Interviewer: Which surface of the target does this nanobody cover?

Designer: A patch made largely of loops on a YncE family protein from Bacillus cereus, where phenylalanines and leucines lie among acidic and other polar side chains.

Interviewer: The target sequence is: GPTGPTGPTGPTGPTGPTGPTGPTGPTGPTGPTNFAYVANELDNTVSVIDTSSNSVVATVPVGSFPLGVAITPNGNFAYVTNLNDHTVSVIDTSSNSVVVTVPVGSGTFGVAITPNGNFAYVT

The starting nanobody is: QVQLVESGGGLVQAGGSLRLSCAASRSISGLLAMGWYRQAPGKQRELVADINIRGKTNYADSVKGRFTIARDNAKNTAYLQMNSLKPEDTAVYYCNAIRKIGEYEVLWGQGTQVTVSS

Predicted starting complex, target first:
């Protein structure tokens, strides 16, 4: 993702501190998170990767066959489509836990969130 | 052209067992997972169980401990062993498969009726 170049303010980390990023310019604000959320479609989990160290810091159980991931603009939630469950898992990025599972239609491969964060579209 | 062919449905008394089979008409290139879904009249289709190419299984809470999904390694065939059947298990059961040979594709079977009488 776009976490390497000069970005917005760094994330609220889960437990433990956010390390410094490797910026393309002077040390500036980190992006909405210093973390990447990666779906593991064959493990039914999402890995949370600290982008400053490229280390997995959490593995979050989600539904079956997770595929699409989108993060709200403020960085507070990650939405993960579960293709086989016909649901979306909503992960609170402060705790790295699923806080809501939303039923959706079959054939939901991806998810996108509006720039203002008010709506999530499943595709 | 790959088609999924379901078998093993029928009428059974509560407490009984059925074994559903889902066989691909030929090998499925790019297979990632197979699964069973069911739809009762007036309800949305729901996941019953799935199994992926690594053997990881997932079950709906309502069937845990009673149903077992398995896959035959060589034949792109999934089985659903359904024990301790209840009238609530009455539905049309559909098999599916997820594959990727470029884009993701979901293949569906035609469905087989399971009726559990009390």
């Amino acid at each position: 993702g776009p976490t390497g170049p000069t970005g917005p303010t760094g994330p609220t980390g889960p437990t433990g501190p956010t390390g410094p990023t490797g910026p393309t310019g002077p040390t500036g604000p980190t992006g909405p998170t210093n973390f990447a959320y990666v779906a593991n479609e064959l493990d039914n989990t999402v890995s949370v990767i600290d982008t400053s160290s490229n280390s997995v810091v959490a593995t979050v159980p989600v539904g079956s066959f997770p595929l699409g991931v989108a993060i709200t603009p403020n960085g507070n939630f990650a939405y993960v489509t579960n293709l086989n469950d016909h649901t979306v898992s909503v992960i609170d990025t402060s705790s790295n836990s699923v806080v809501v599972t939303v039923p959706v239609g079959s054939g939901t491969f991806g998810v996108a969130i509006t720039p203002n964060g008010n709506f999530a579209y499943v595709t | 052209q790959v088609q999924l062919v379901e078998s093993g449905g029928g009428l059974v008394q509560a407490g009984g067992s059925l074994r559903l089979s889902c066989a691909a008409s030929r090998s499925i290139s790019g297979l990632l997972a197979m699964g069973w879904y069911r739809q009762a009249p007036g309800k949305q289709r729901e996941l019953v169980a799935d199994i992926n190419i690594r053997g990881k299984t997932n079950y709906a809470d309502s069937v845990k401990g009673r149903f077992t999904i398995a896959r035959d390694n060589a034949k792109n065939t999934a089985y659903l062993q359904m024990n301790s059947l209840k009238p609530e298990d009455t539905a049309v059961y559909y098999c599916n498969a997820i594959r990727k040979i470029g884009e993701y594709e979901v293949l569906w079977g035609q469905g087989t009726q399971v009726t559990v009488s009390s």

How should we read the results?

Designer: All structures and binding outcomes here are computed, and none is measured. Numbering runs sequentially along each chain and follows no antibody scheme. Each variant is built on the best design so far and compared with it.

Interviewer: What happens with D50P/K56R/Y104F?

Designer: It is a far poorer predicted binder and is discarded. Originally, binder Asp50 hydrogen-bonds to target Ser64, binder Lys56 lies against target Asp43 and Asn44, and binder Tyr104 hydrogen-bonds to target Glu41. Proline and phenylalanine cannot make those side-chain bonds, but the variant has no reliable placement, and no single mutation can be blamed.

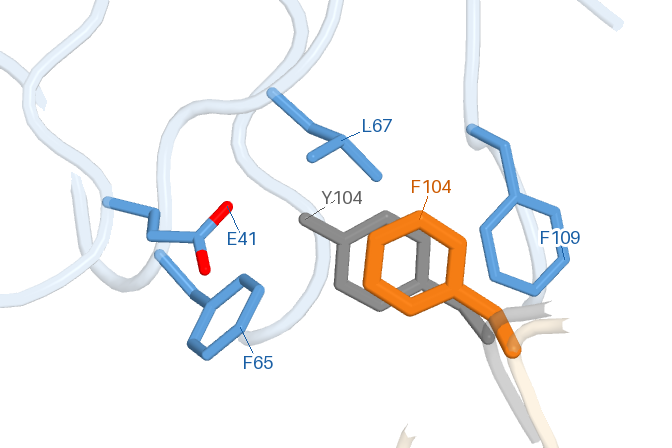
Y104F is overlaid on the earlier pose near target Glu41, Phe65, Leu67 and Phe109, with the old side chain gray, the new one orange and target residues blue. Each close-up shows one of several predicted models, with close polar atoms joined by dashes; the text follows the consensus of the predictions, so the two can differ.

Interviewer: And D50Q/N58Y/Y104K?

Designer: It is superior by the score and becomes the best design so far. The pose shifts. In CDR3, Lys104 gives up tyrosine's contacts with target Phe65 and Phe109, but forms a salt bridge with target Glu41 and a hydrogen bond to the backbone of Leu67. In CDR2, Gln50 touches target Phe65 and bonds to Asn84, while the binder's Tyr58 bonds to target Ser64. Removing a negative charge near target Asp85 and adding a positive one at Glu41 plausibly suits this acidic surface, though the contributions cannot be separated.

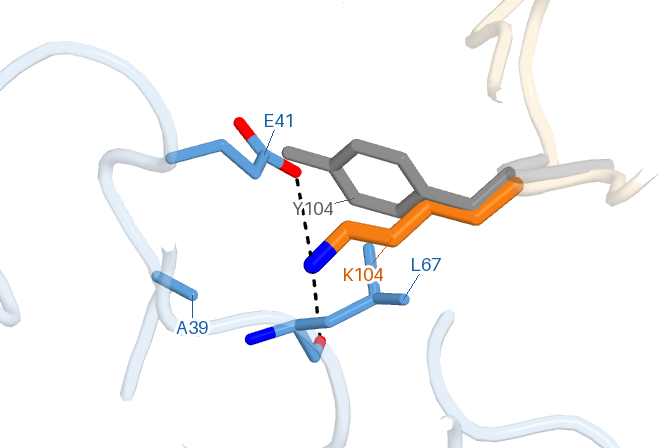
Y104K is shown in the new pose with target Ala39, Glu41 and Leu67.

Interviewer: What about L32P, in CDR1?

Designer: By the score it is far inferior, so leucine stays. Binder Leu32 rests against target Glu41, whereas the proline variant cannot be placed with confidence. Proline restricts the backbone and lacks an amide hydrogen, so it may distort the loop.

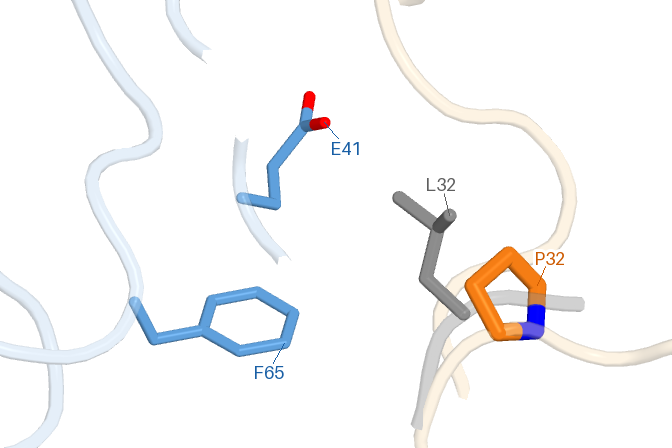
L32P is overlaid on the earlier pose beside target Glu41 and Phe65.

Interviewer: How does A33L/E103L/K104Y fare?

Designer: This is a much poorer predicted binder and is dropped. It adopts a different pose. Binder residue 33 still touches target Phe65, and binder residue 103 has no stable contact in either form. The restored tyrosine reaches several hydrophobic target residues, but its link to target Glu41 drops from a salt bridge to a hydrogen bond. Losing that charge pair may hurt, as may the added bulk at 33.

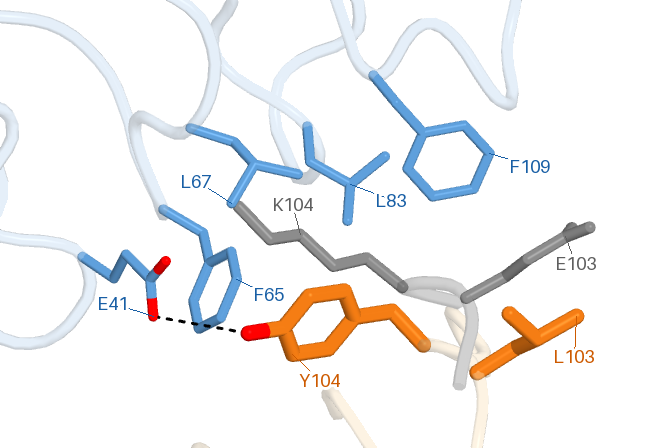
K104Y and E103L appear in the new pose with target Glu41, Phe65, Leu67, Leu83 and Phe109.

Interviewer: What does I53V/V106I do?

Designer: It gives a better predicted binder, and both mutations carry forward. CDR2 residue 53 only grazes target Leu42 before and after. CDR3 residue 106 stays against target Phe109, where isoleucine's extra carbon may improve the fit. Elsewhere, binder Lys100 gains a salt bridge with target Glu41, and binder Leu47 leaves target Asn84. Neither mutation can take sole credit.

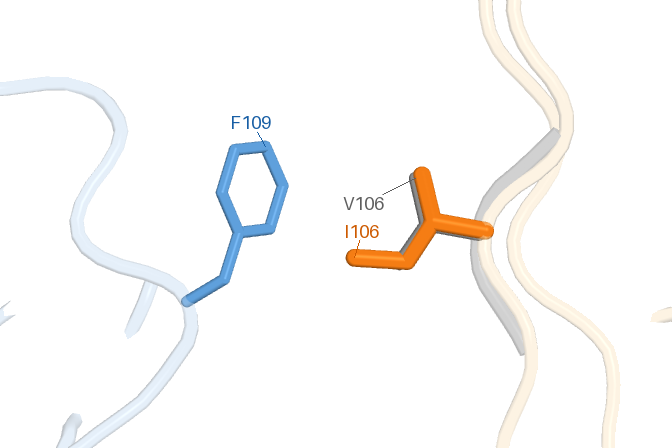
V106I is shown in the new pose beside target Phe109.

Interviewer: And Y58W?

Designer: That is inferior by the score, so tyrosine remains. Binder Tyr58 rests on target Asn84. Tryptophan keeps this contact, bonds to that residue's backbone and reaches target His86. However, the pose shifts and binder Lys100 loses its salt bridge, which may outweigh the local gains.

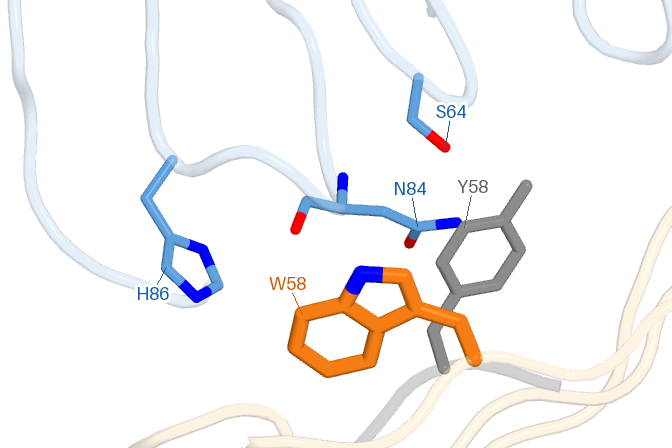
Y58W is shown with target Ser64, Asn84 and His86.

Interviewer: What about Y58D at the same position?

Designer: It is a far poorer predicted binder and is not kept. Aspartate still touches target Asn84 and even adds a hydrogen bond, so the contacts do not explain the drop. Loss of the ring, or repulsion from target Asp85, could contribute.

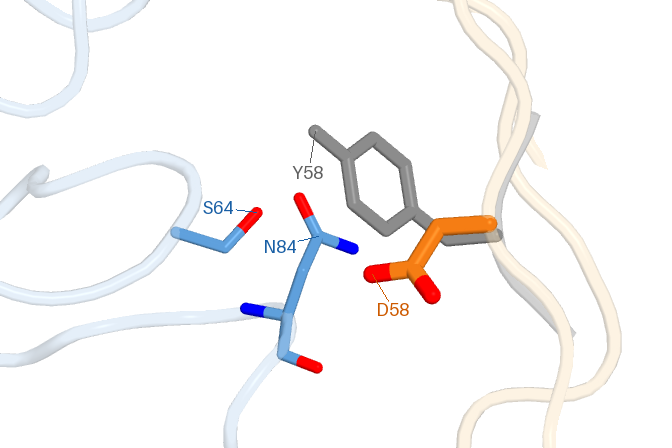
Y58D is shown with target Ser64 and Asn84.

Interviewer: How does Q50L/N52Y compare?

Designer: It comes out far inferior by the score, and neither CDR2 mutation is retained. Binder Leu50 keeps the contact with target Phe65 but loses glutamine's hydrogen bond to Asn84. Binder Tyr52 still touches target Leu42, adding Phe65 and bonds to Ser64 and Asn84. Meanwhile, binder Leu32 loses contact with target Leu42. The missing glutamine bond or crowding by the ring might be responsible.

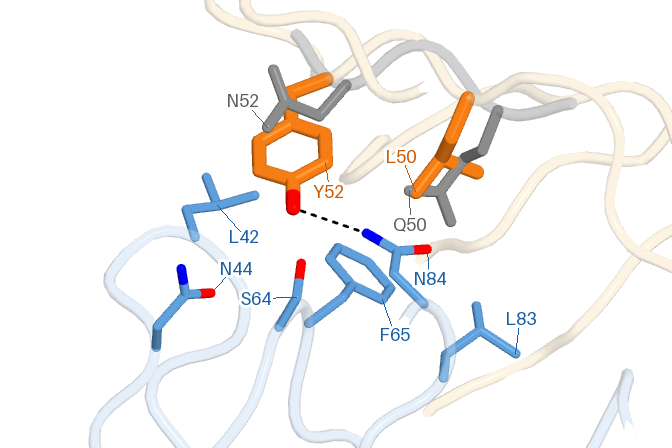
N52Y and Q50L appear among target Leu42, Ser64, Phe65 and Asn84.

Interviewer: And N52G?

Designer: The result is a poorer predicted binder, so asparagine stays. Binder Asn52 leans on target Leu42, while glycine makes no lasting contact. Binder Arg54 also loses its bond to that leucine's backbone, and binder Lys100 its salt bridge. Removing the side chain may leave CDR2 too flexible.

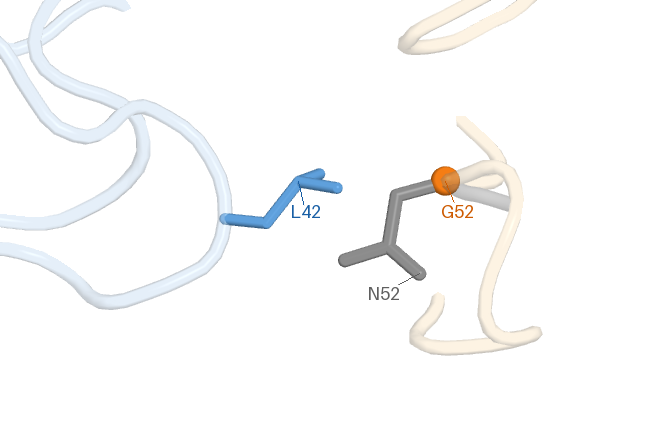
N52G is shown beside target Leu42.

Interviewer: What comes of G102I?

Designer: It is about level by the score, and glycine is kept. Neither residue at this CDR3 position holds a contact with the target, so the added hydrophobic group apparently finds no partner.

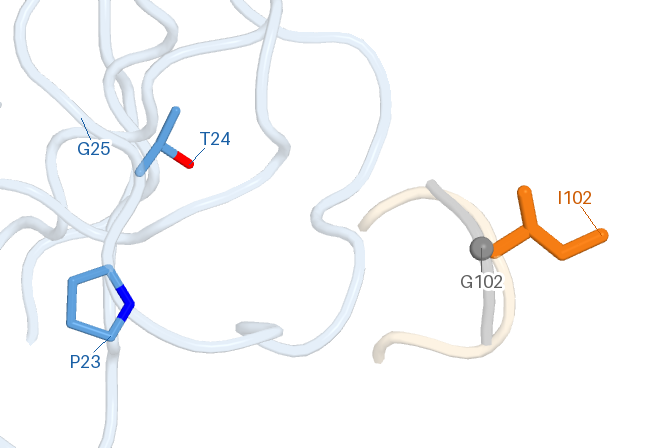
G102I is shown with target Pro23, Thr24 and Gly25.

Interviewer: And N96Y?

Designer: This is a better predicted binder and becomes the best design so far. In CDR3, Asn96 only brushes target Phe109, whereas tyrosine packs against it, plausibly because one aromatic ring suits another. The framework also gains contacts: binder Arg45 bonds to the backbones of target Gly107 and Thr123, and binder Leu47 meets target Leu83.

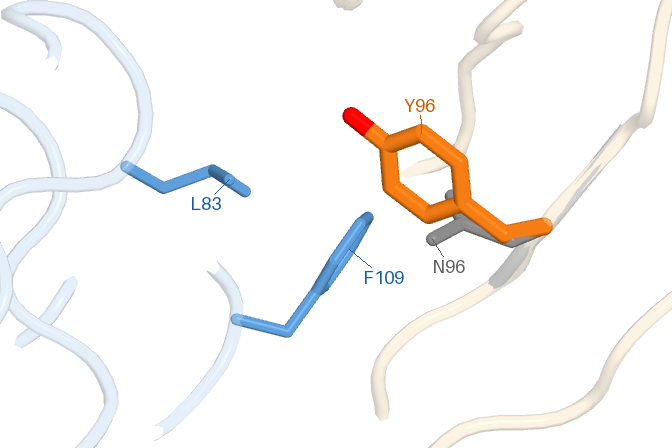
N96Y is shown in the new pose with target Leu83 and Phe109.

Interviewer: What does G102T do?

Designer: Predicted binding is essentially unchanged, so glycine stays. Binder Gly102 now skims target Gly25 and Pro26, and threonine has no persistent contact. As with isoleucine, the position seems to contribute little.

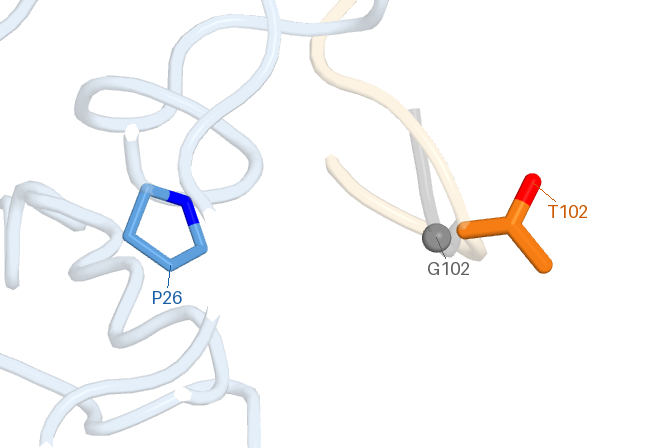
G102T is shown with target Pro26.

Interviewer: How about N52S?

Designer: It roughly ties by the score and is not adopted. Serine only grazes target Leu42, the pose shifts, and binder Arg54 loses its backbone bond there. Glycine loses that bond too, so this loss alone probably does not explain its poorer result. A small side chain may suffice to keep the loop in shape.

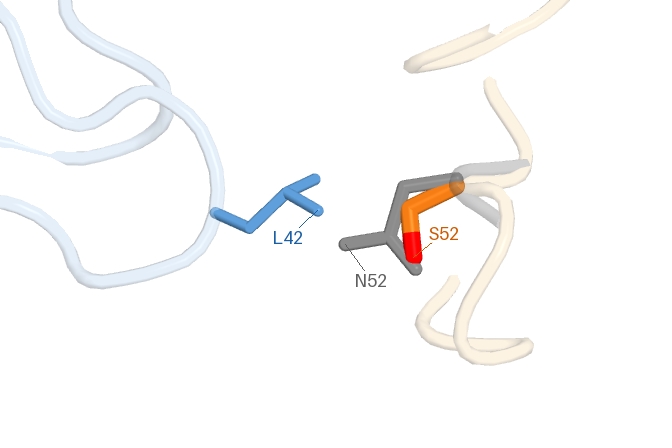
N52S is shown in the new pose beside target Leu42.

Interviewer: And Y58R?

Designer: It is inferior by the score and is set aside. By now, binder Tyr58 lies against target Asn84 and His86 and hydrogen-bonds to the histidine. Arginine keeps only the Asn84 contact, the pose moves, and binder Lys100 loses a bond to the backbone of target Ala39. Tyrosine's size and hydroxyl seem to fit better than either charge or a larger ring.

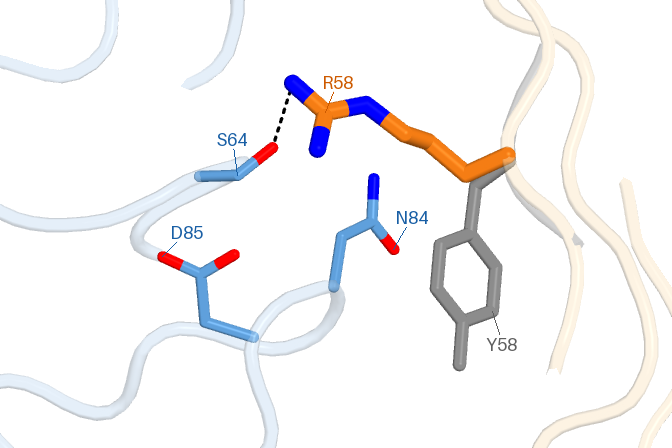
Y58R appears in the new pose with target Ser64, Asn84 and Asp85.

Interviewer: What happens with R54D/I98M?

Designer: That makes a far poorer predicted binder, and both are dropped. In CDR2, Arg54 forms a salt bridge with target Asp43 and bonds to the backbone of Leu42. Aspartate loses both and could repel Asp43. In CDR3, Met98 keeps isoleucine's contacts with target Phe65, Leu67 and Phe109 and adds Leu83. Binder Gln50 and Lys100 also lose hydrogen bonds. The charge reversal is a plausible cause, but it is not tested alone.

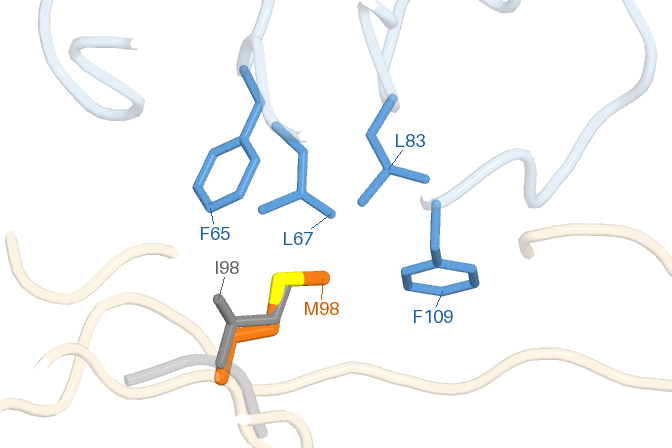
I98M is shown with target Phe65, Leu67, Leu83 and Phe109.

Interviewer: And L32S?

Designer: It is a comparable predicted binder, so leucine remains. Binder Leu32 touches target Glu41 and Leu42, while serine keeps only Glu41 and hydrogen-bonds to it. Binder Val53 settles against target Leu42, but binder Lys100 loses its links to target Ala39 and Glu41. These changes may cancel. Tolerance of serine suggests that proline's problem here lies in the backbone.

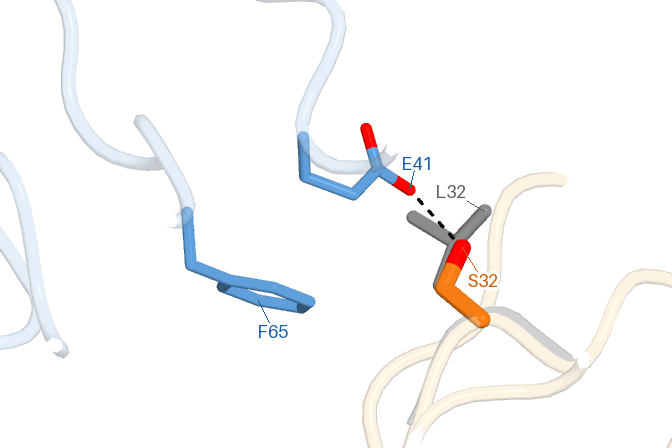
L32S is shown in the new pose with target Glu41 and Phe65.

Interviewer: How does Q50D/N52S fare?

Designer: By the score it is far inferior, and it is discarded. Beforehand, binder Gln50 contacts target Phe65 and Asn84, and binder Asn52 touches target Leu42. Afterwards there is no trustworthy pose to inspect. Since N52S alone is neutral, suspicion falls on Q50D or the combination, perhaps because it returns a negative charge near target Asp85.

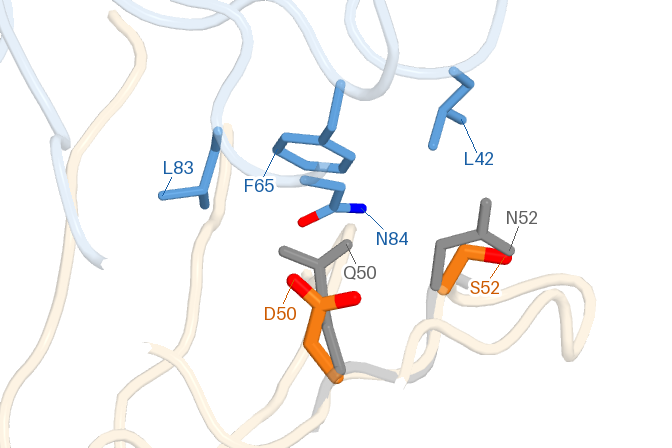
Q50D and N52S are overlaid on the earlier pose with target Leu42, Phe65, Leu83 and Asn84.

Interviewer: Which design is best overall?

Designer: The one carrying D50Q/I53V/N58Y/N96Y/Y104K/V106I. It is a far better predicted binder than the start, with a confidently modelled interface.

Its sequence is: QVQLVESGGGLVQAGGSLRLSCAASRSISGLLAMGWYRQAPGKQRELVAQINVRGKTYYADSVKGRFTIARDNAKNTAYLQMNSLKPEDTAVYYCYAIRKIGEKEILWGQGTQVTVSS

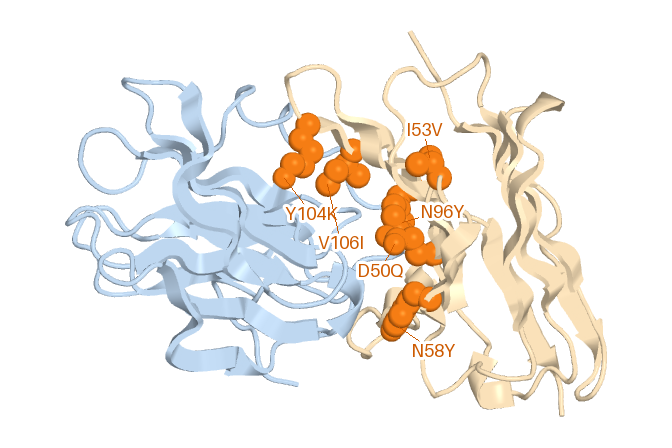
The final complex shows the target in pale blue and the binder in pale orange, with side chains that differ from the start as orange spheres.

Interviewer: What does this target want from a binder?

Designer: The predictions favor hydrophobic cover for target Phe65, Leu67 and Phe109. Binder Ile98 spans that patch, small Ala33 meets the first phenylalanine, and binder Tyr96, Ile106 and Trp108 gather around the second. Tyrosine at 96 is the only gain traced to a single mutation.

They also favor positive charges facing the acids, with binder Lys100 and Lys104 at target Glu41 and binder Arg54 at target Asp43. Near target Asn84 and His86, they prefer neutral hydrogen-bonding side chains, namely binder Gln50 and Tyr58. Binder position 52 suits a small polar residue, while 102 tolerates both replacements tried.

On the binder, the predictions argue against proline at 32, glycine at 52, and tryptophan, arginine or aspartate at 58. Less directly, since the evidence comes from combined mutations, they disfavor aspartate at 50 or 54 and giving up the lysine at 104.